# Mutations in a minibinder designed against a radical SAM protein

The target is a radical SAM core domain-containing protein from Bacteriovoracales.

Target sequence: MIPSELSWKDSFKNGLRSIEQVNQFFNISLKEMHFDNLIPLHLAYRIKEQGLDGILAKQFLPSNEEIADHQEDGLNDPIGDQNFSRPGQIIHRYKNRALFLPTTVCPVVCRYCFRKNELSNNDEIFKSDFQKTLEYFENHPEIEEIIFSGGDPLMLSNEKLESYLNSFSKIKHIKYIRLHSRTPISLPQRIDTGLTEVLKKYANTFETLSIAIHVNHKEEIDADVTAAMARLREIQSLNLLSQTVLLKGINDCPNILEDLFKKINRLGIRPYYLHHPDKVKGGMHFQLDIKAGRIIYANLRDKLPGWLIPQYVLDIPGGYGKTPLFNPEALEFSGVLINYKSQQIKL

Starting binder sequence: MSEAEFEAALDSFIDALLDDDDLMQYLQHFLDLFYVYRQIREYVAAHGDASDEELFQLIRRLYRERGRTRLLSRFIRAMIANIRSR

All structures and outcomes here reflect a computational prediction of the interface, not a laboratory measurement.

## D21Q and Y26V

Adding D21Q and Y26V to the starting binder is predicted to impair binding severely. Originally, loop residue Asp21 hydrogen-bonds to target Ser157, while Tyr26 in helix 2 lies against target Glu124, Ile125 and Phe126 and hydrogen-bonds to their backbone. Valine lacks both the ring and the hydroxyl, but the mutant cannot be placed reliably, and neither mutation alone can be blamed from this design.

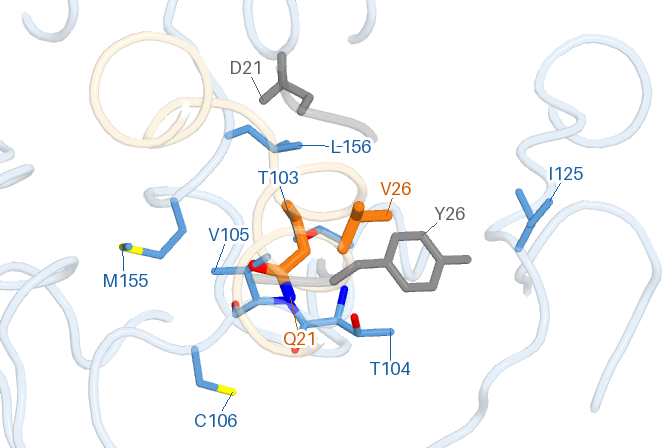
D21Q and Y26V overlaid on the earlier pose, with old side chains in gray, new ones in orange and target residues, including Val105, Ile125 and Leu156, in blue. Throughout, dashed lines are the polar contacts of just the one model drawn; a bond that most other predictions lack is treated as absent in the text.

## R68Y

The R68Y design ranks about level with the starting binder, which remains the current lead. Arg68, in a binder loop, has no consistent partner, whereas tyrosine rests against target Asn122. The added contact brings no evident benefit.

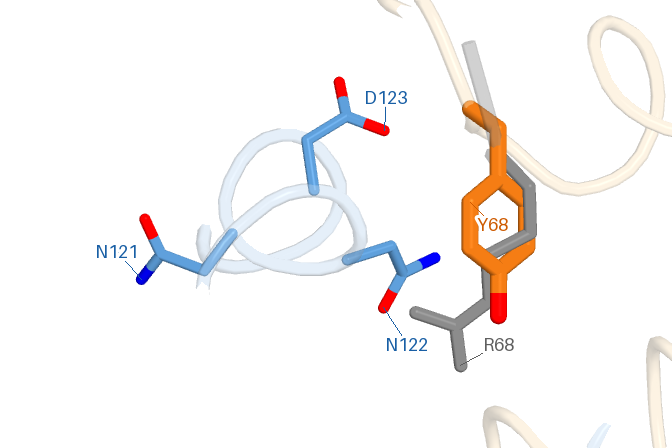
R68Y beside target Asn121, Asn122 and Asp123.

## D21Q

With D21Q alone, computed binding goes down. Binder Asp21 hydrogen-bonds to the backbone and side chain of target Ser157 and lies against Lys160; with glutamine, the binder's placement is uncertain. A short, negatively charged side chain probably fits this site better than a longer, neutral one. The loss is smaller than in the double mutant, suggesting that Y26V adds damage there.

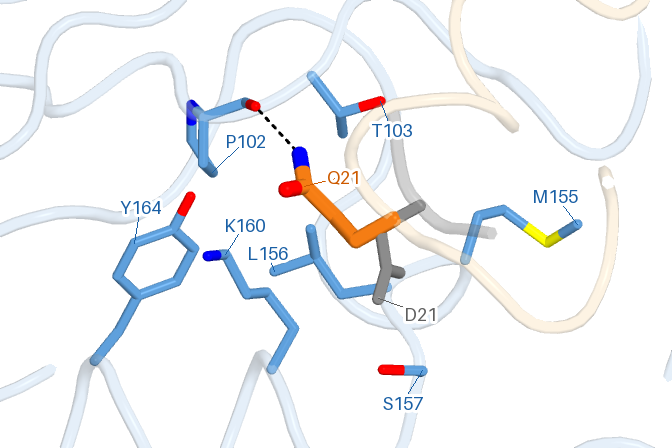
D21Q among target residues including Leu156, Ser157 and Lys160.

## M24Q and Q25D

Together, M24Q and Q25D in helix 2 are predicted to be highly damaging. In the current lead, Met24 meets a hydrophobic patch formed by target Trp8, Phe12 and Val105, and Gln25 hydrogen-bonds to target Thr104 while touching Val105 and Phe126. The mutant has no dependable pose. Placing an amide and a charge against this largely nonpolar surface may be costly, although the two effects are not separated.

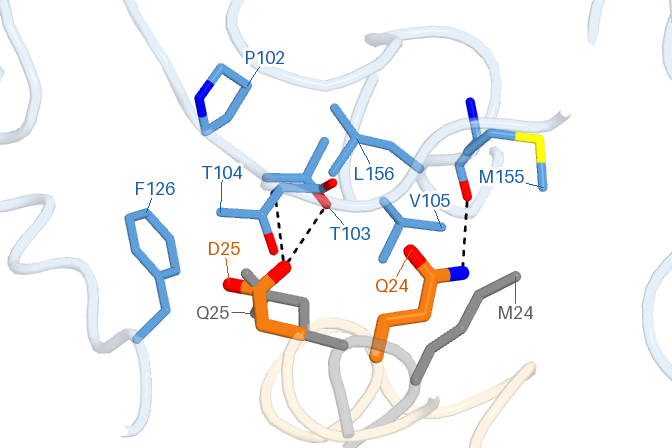
M24Q and Q25D near target Thr104, Val105 and Phe126.

## I14L and L27K

The design carrying I14L and L27K ranks far worse. Before mutation, binder Ile14 in helix 1 lies along target Lys13, and Leu27 in helix 2 contacts target Phe12. The new contacts cannot be trusted. Lysine beside Phe12 is the more drastic chemical change, but the altered branching at position 14 could also matter.

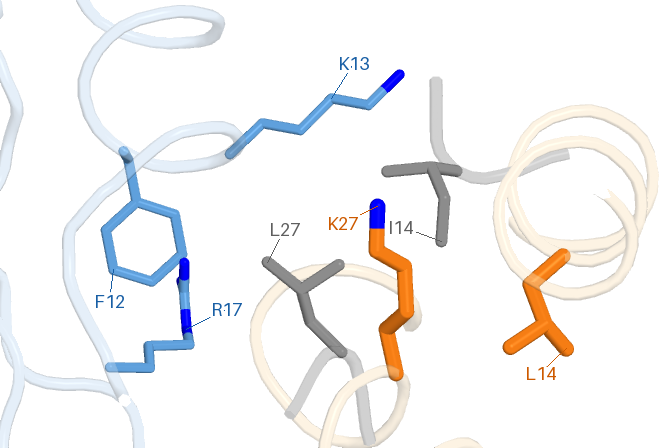
I14L and L27K with target Phe12, Lys13 and Arg17.

## L18K and R70Y

Computed binding drops sharply with L18K and R70Y. Binder Leu18 in helix 1 sits against target Phe12 and Lys13, while loop residue Arg70 only grazes target Asp123. No reliable arrangement emerges for the mutant. Replacing a hydrophobic contact with a positive charge near Lys13 is a plausible cause, though R70Y may contribute.

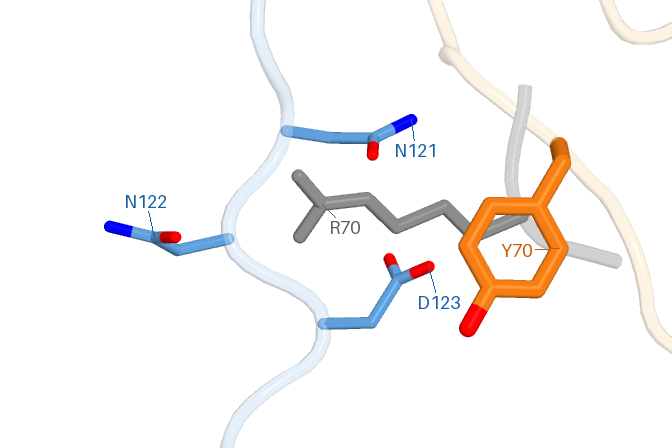
R70Y overlaid on the earlier pose, beside target Asn121, Asn122 and Asp123.

## D19E

D19E in helix 1 is predicted to be tolerated, with no clear gain, so the starting binder is still the current lead. Both aspartate and glutamate form a salt bridge with target Lys9, whose flexible side chain presumably accommodates the extra length.

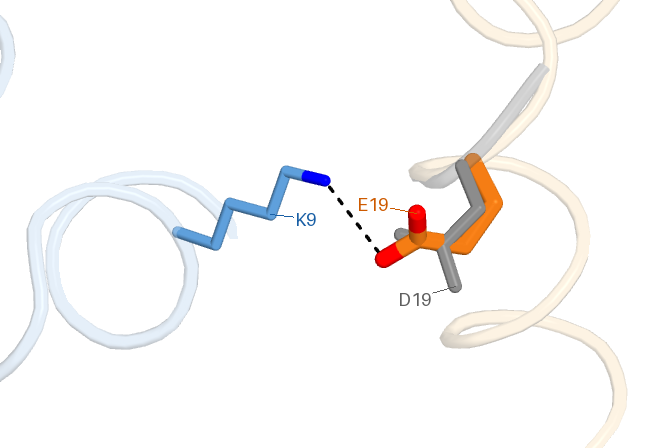
D19E next to target Lys9.

## D11S and L31E

Combining D11S and L31E is predicted to improve binding greatly, and this design becomes the current lead. In helix 1, Ser11 hydrogen-bonds to target Lys13, replacing the salt bridge made by Asp11. In helix 3, Leu31 had contacted target Arg17, whereas Glu31 touches Ser18 and approaches the like charge of target Glu32.

These local changes do not readily explain the gain, but the binder also shifts position. Its Gln25 and His29 gain hydrogen bonds to the backbone of target Phe126 and Leu119, respectively, and its Gln28 moves from Arg17 to Leu119. Some contacts disappear, including the bond from binder Tyr26 to the Phe126 backbone. The new fit may account for the benefit, which cannot be assigned to either mutation alone.

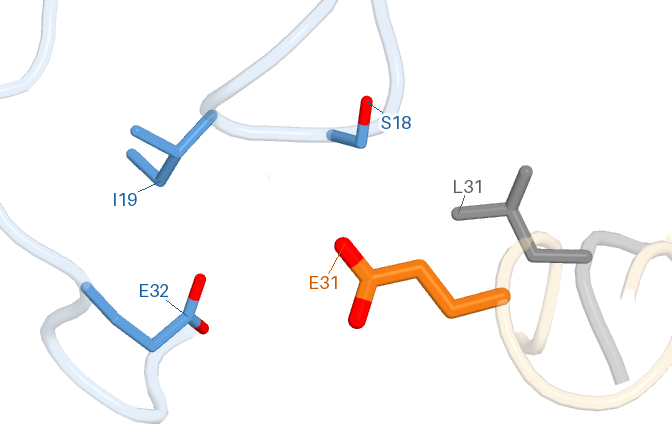
L31E with target Ser18, Ile19 and Glu32, with the old binder overlaid on the new pose.

## T69S

T69S leaves computed binding essentially unchanged and is not retained. Binder loop residue Thr69 hydrogen-bonds to target Asp123 through its backbone and side chain, while serine makes only marginal contact. Binder Gln28 also gains contact with target Thr104, as it and His29 lose their interactions with Leu119. The bonds to Asp123 appear dispensable.

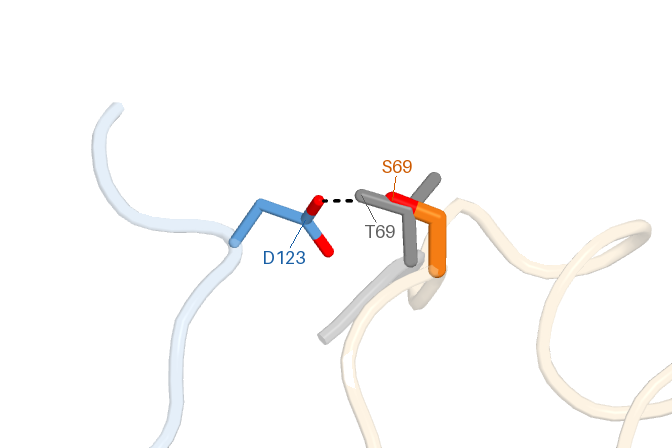
T69S beside target Asp123.

## L18I

The L18I design ranks on a par with the current lead, which is kept. Isoleucine preserves leucine's contacts with target Phe12 and Lys13 and also reaches Lys9. Given the earlier design containing L18K, hydrophobic character may matter more here than exact shape.

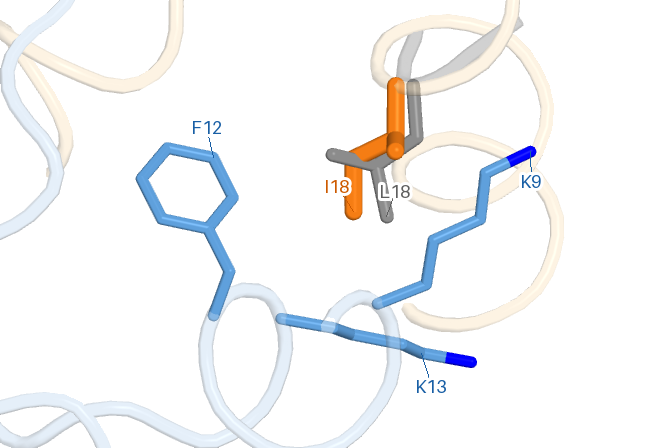
L18I with target Lys9, Phe12 and Lys13.

## Q25K and T69H

The pair Q25K and T69H is predicted to be roughly neutral and is not carried forward. Binder Lys25 keeps the hydrogen bond to the target Phe126 backbone but gives up glutamine's bond to Thr104 and its packing with Val105 and Phe126. Binder His69 merely brushes Asp123. New contacts, from binder Leu27 to target Arg17 and from binder Gln28 to the target Asn37 backbone, may offset the losses.

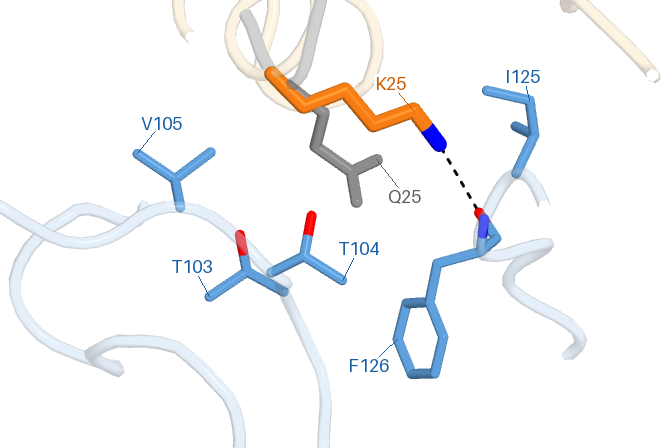
Q25K among target residues including Thr104, Val105 and Phe126.

## D22T

Computed binding holds steady with D22T in helix 2, and the current lead stands. Aspartate lightly touches target Phe126 and Ser128, and threonine is similarly peripheral to Ile125 and Phe126. Binder Glu31 is no longer close to target Glu32, but this brings no clear advantage.

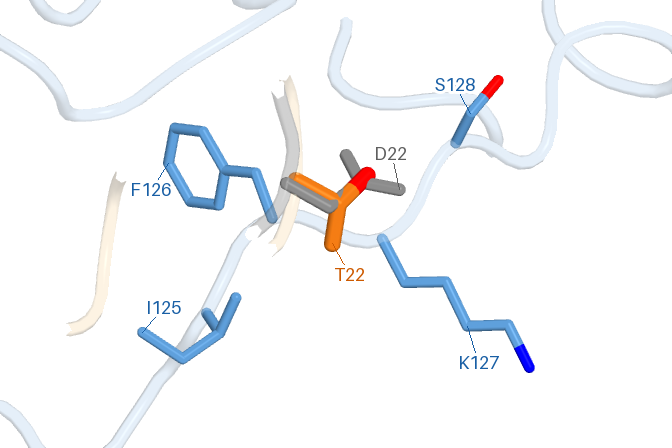
D22T alongside target Ile125, Phe126, Lys127 and Ser128.

## D21P and M24I

Introducing D21P and M24I is predicted to impair binding strongly. Binder Pro21 still touches target Lys160 but has no carboxylate to hydrogen-bond with Ser157. Binder Ile24 retains contact with Val105 yet, being shorter than methionine, seems unable to reach Phe12. Either loss could matter, and new hydrogen bonds from binder Asp22 to target Ser128 do not rescue the design.

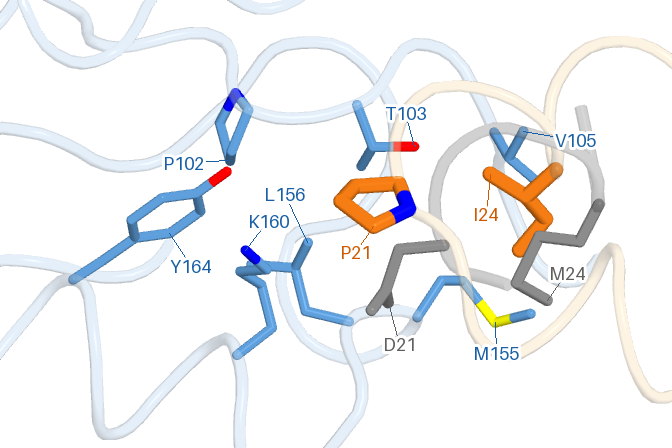
D21P and M24I near target Val105, Leu156 and Lys160.

## I14T

The I14T design ranks worse than the current lead. Isoleucine rests against target Lys13, which the smaller, more polar threonine scarcely reaches. Among other changes, binder Leu18 trades Lys13 for Lys9, and Tyr26 loses target Ile125. Position 14 probably contributes by covering the nonpolar stem of Lys13.

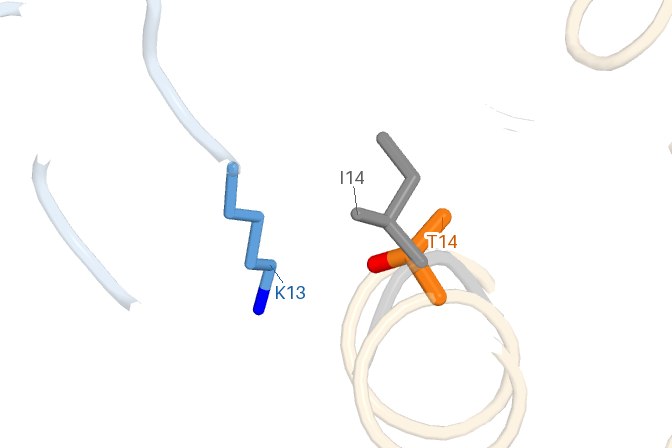
I14T next to target Lys13.

## Q28N

Q28N in helix 2 is predicted to be advantageous and joins D11S and L31E in the current lead. Like glutamine, asparagine hydrogen-bonds to the side chain of target Thr104 and contacts Leu119, but it also bonds to the Thr104 backbone. The shorter side chain seems to position the same amide more favorably, even though binder Glu31 loses contact with target Ser18.

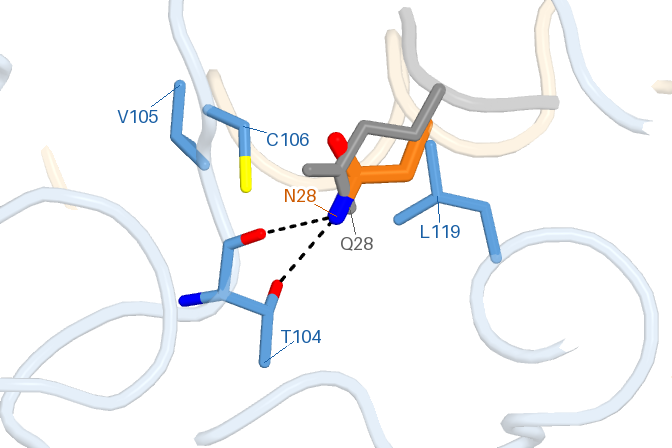
Q28N with target Thr104, Val105, Cys106 and Leu119.

## I14D

With I14D, computed binding goes down steeply, and the mutation is dropped. Aspartate might be expected to pair with target Lys13, but it loses isoleucine's contact and finds no stable partner. The hydrogen bond from binder Ser11 and the salt bridge from binder Asp15 to that lysine also vanish. As with I14T, the result suggests that nonpolar bulk here helps seat helix 1.

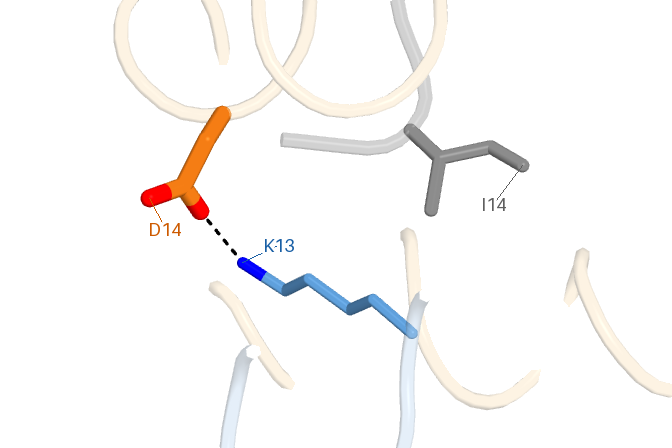
I14D beside target Lys13, with the old binder overlaid on the new pose.

## D11S, Q28N and L31E in combination

The best design overall carries D11S, Q28N and L31E. It ranks far better than the starting binder, and its interface is predicted with confidence.

Final binder sequence: MSEAEFEAALSSFIDALLDDDDLMQYLNHFEDLFYVYRQIREYVAAHGDASDEELFQLIRRLYRERGRTRLLSRFIRAMIANIRSR

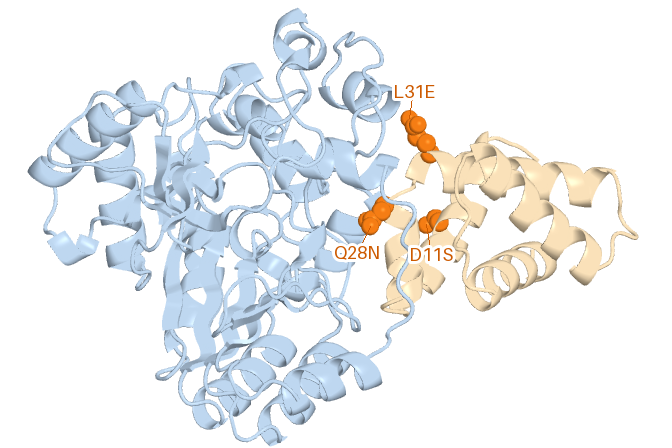
The final complex, with the target in pale blue, the binder in pale orange and the D11S, Q28N and L31E side chains as orange spheres.

The predictions favor a hydrophobic binder surface, formed by Ile14, Leu18, Met24 and Leu27, against target Phe12, Lys13 and Val105. The evidence is most direct for position 14; the importance of the others is inferred from contacts and double mutants, and isoleucine serves about equally well at 18. Beside this surface, binder Asp15 pairs with target Lys13, and either acidic residue at 19 pairs with Lys9.

At the target's loops, the predictions favor short polar side chains that reach both backbone and side chain: Asp21 for target Ser157 and Asn28 for target Thr104. Binder Tyr26, against target Ile125, also appears worth keeping. Ser11 and Glu31 are supported only as a pair, while positions 22, 68 and 69 accept the substitutions tried without benefit.

The predictions argue against polar or acidic residues at 14, against replacing Asp21 and, less certainly, against putting polar or charged groups at 18, 24 or 27. Even beside a target lysine, a hydrophobic contact can be favored over an opposite charge.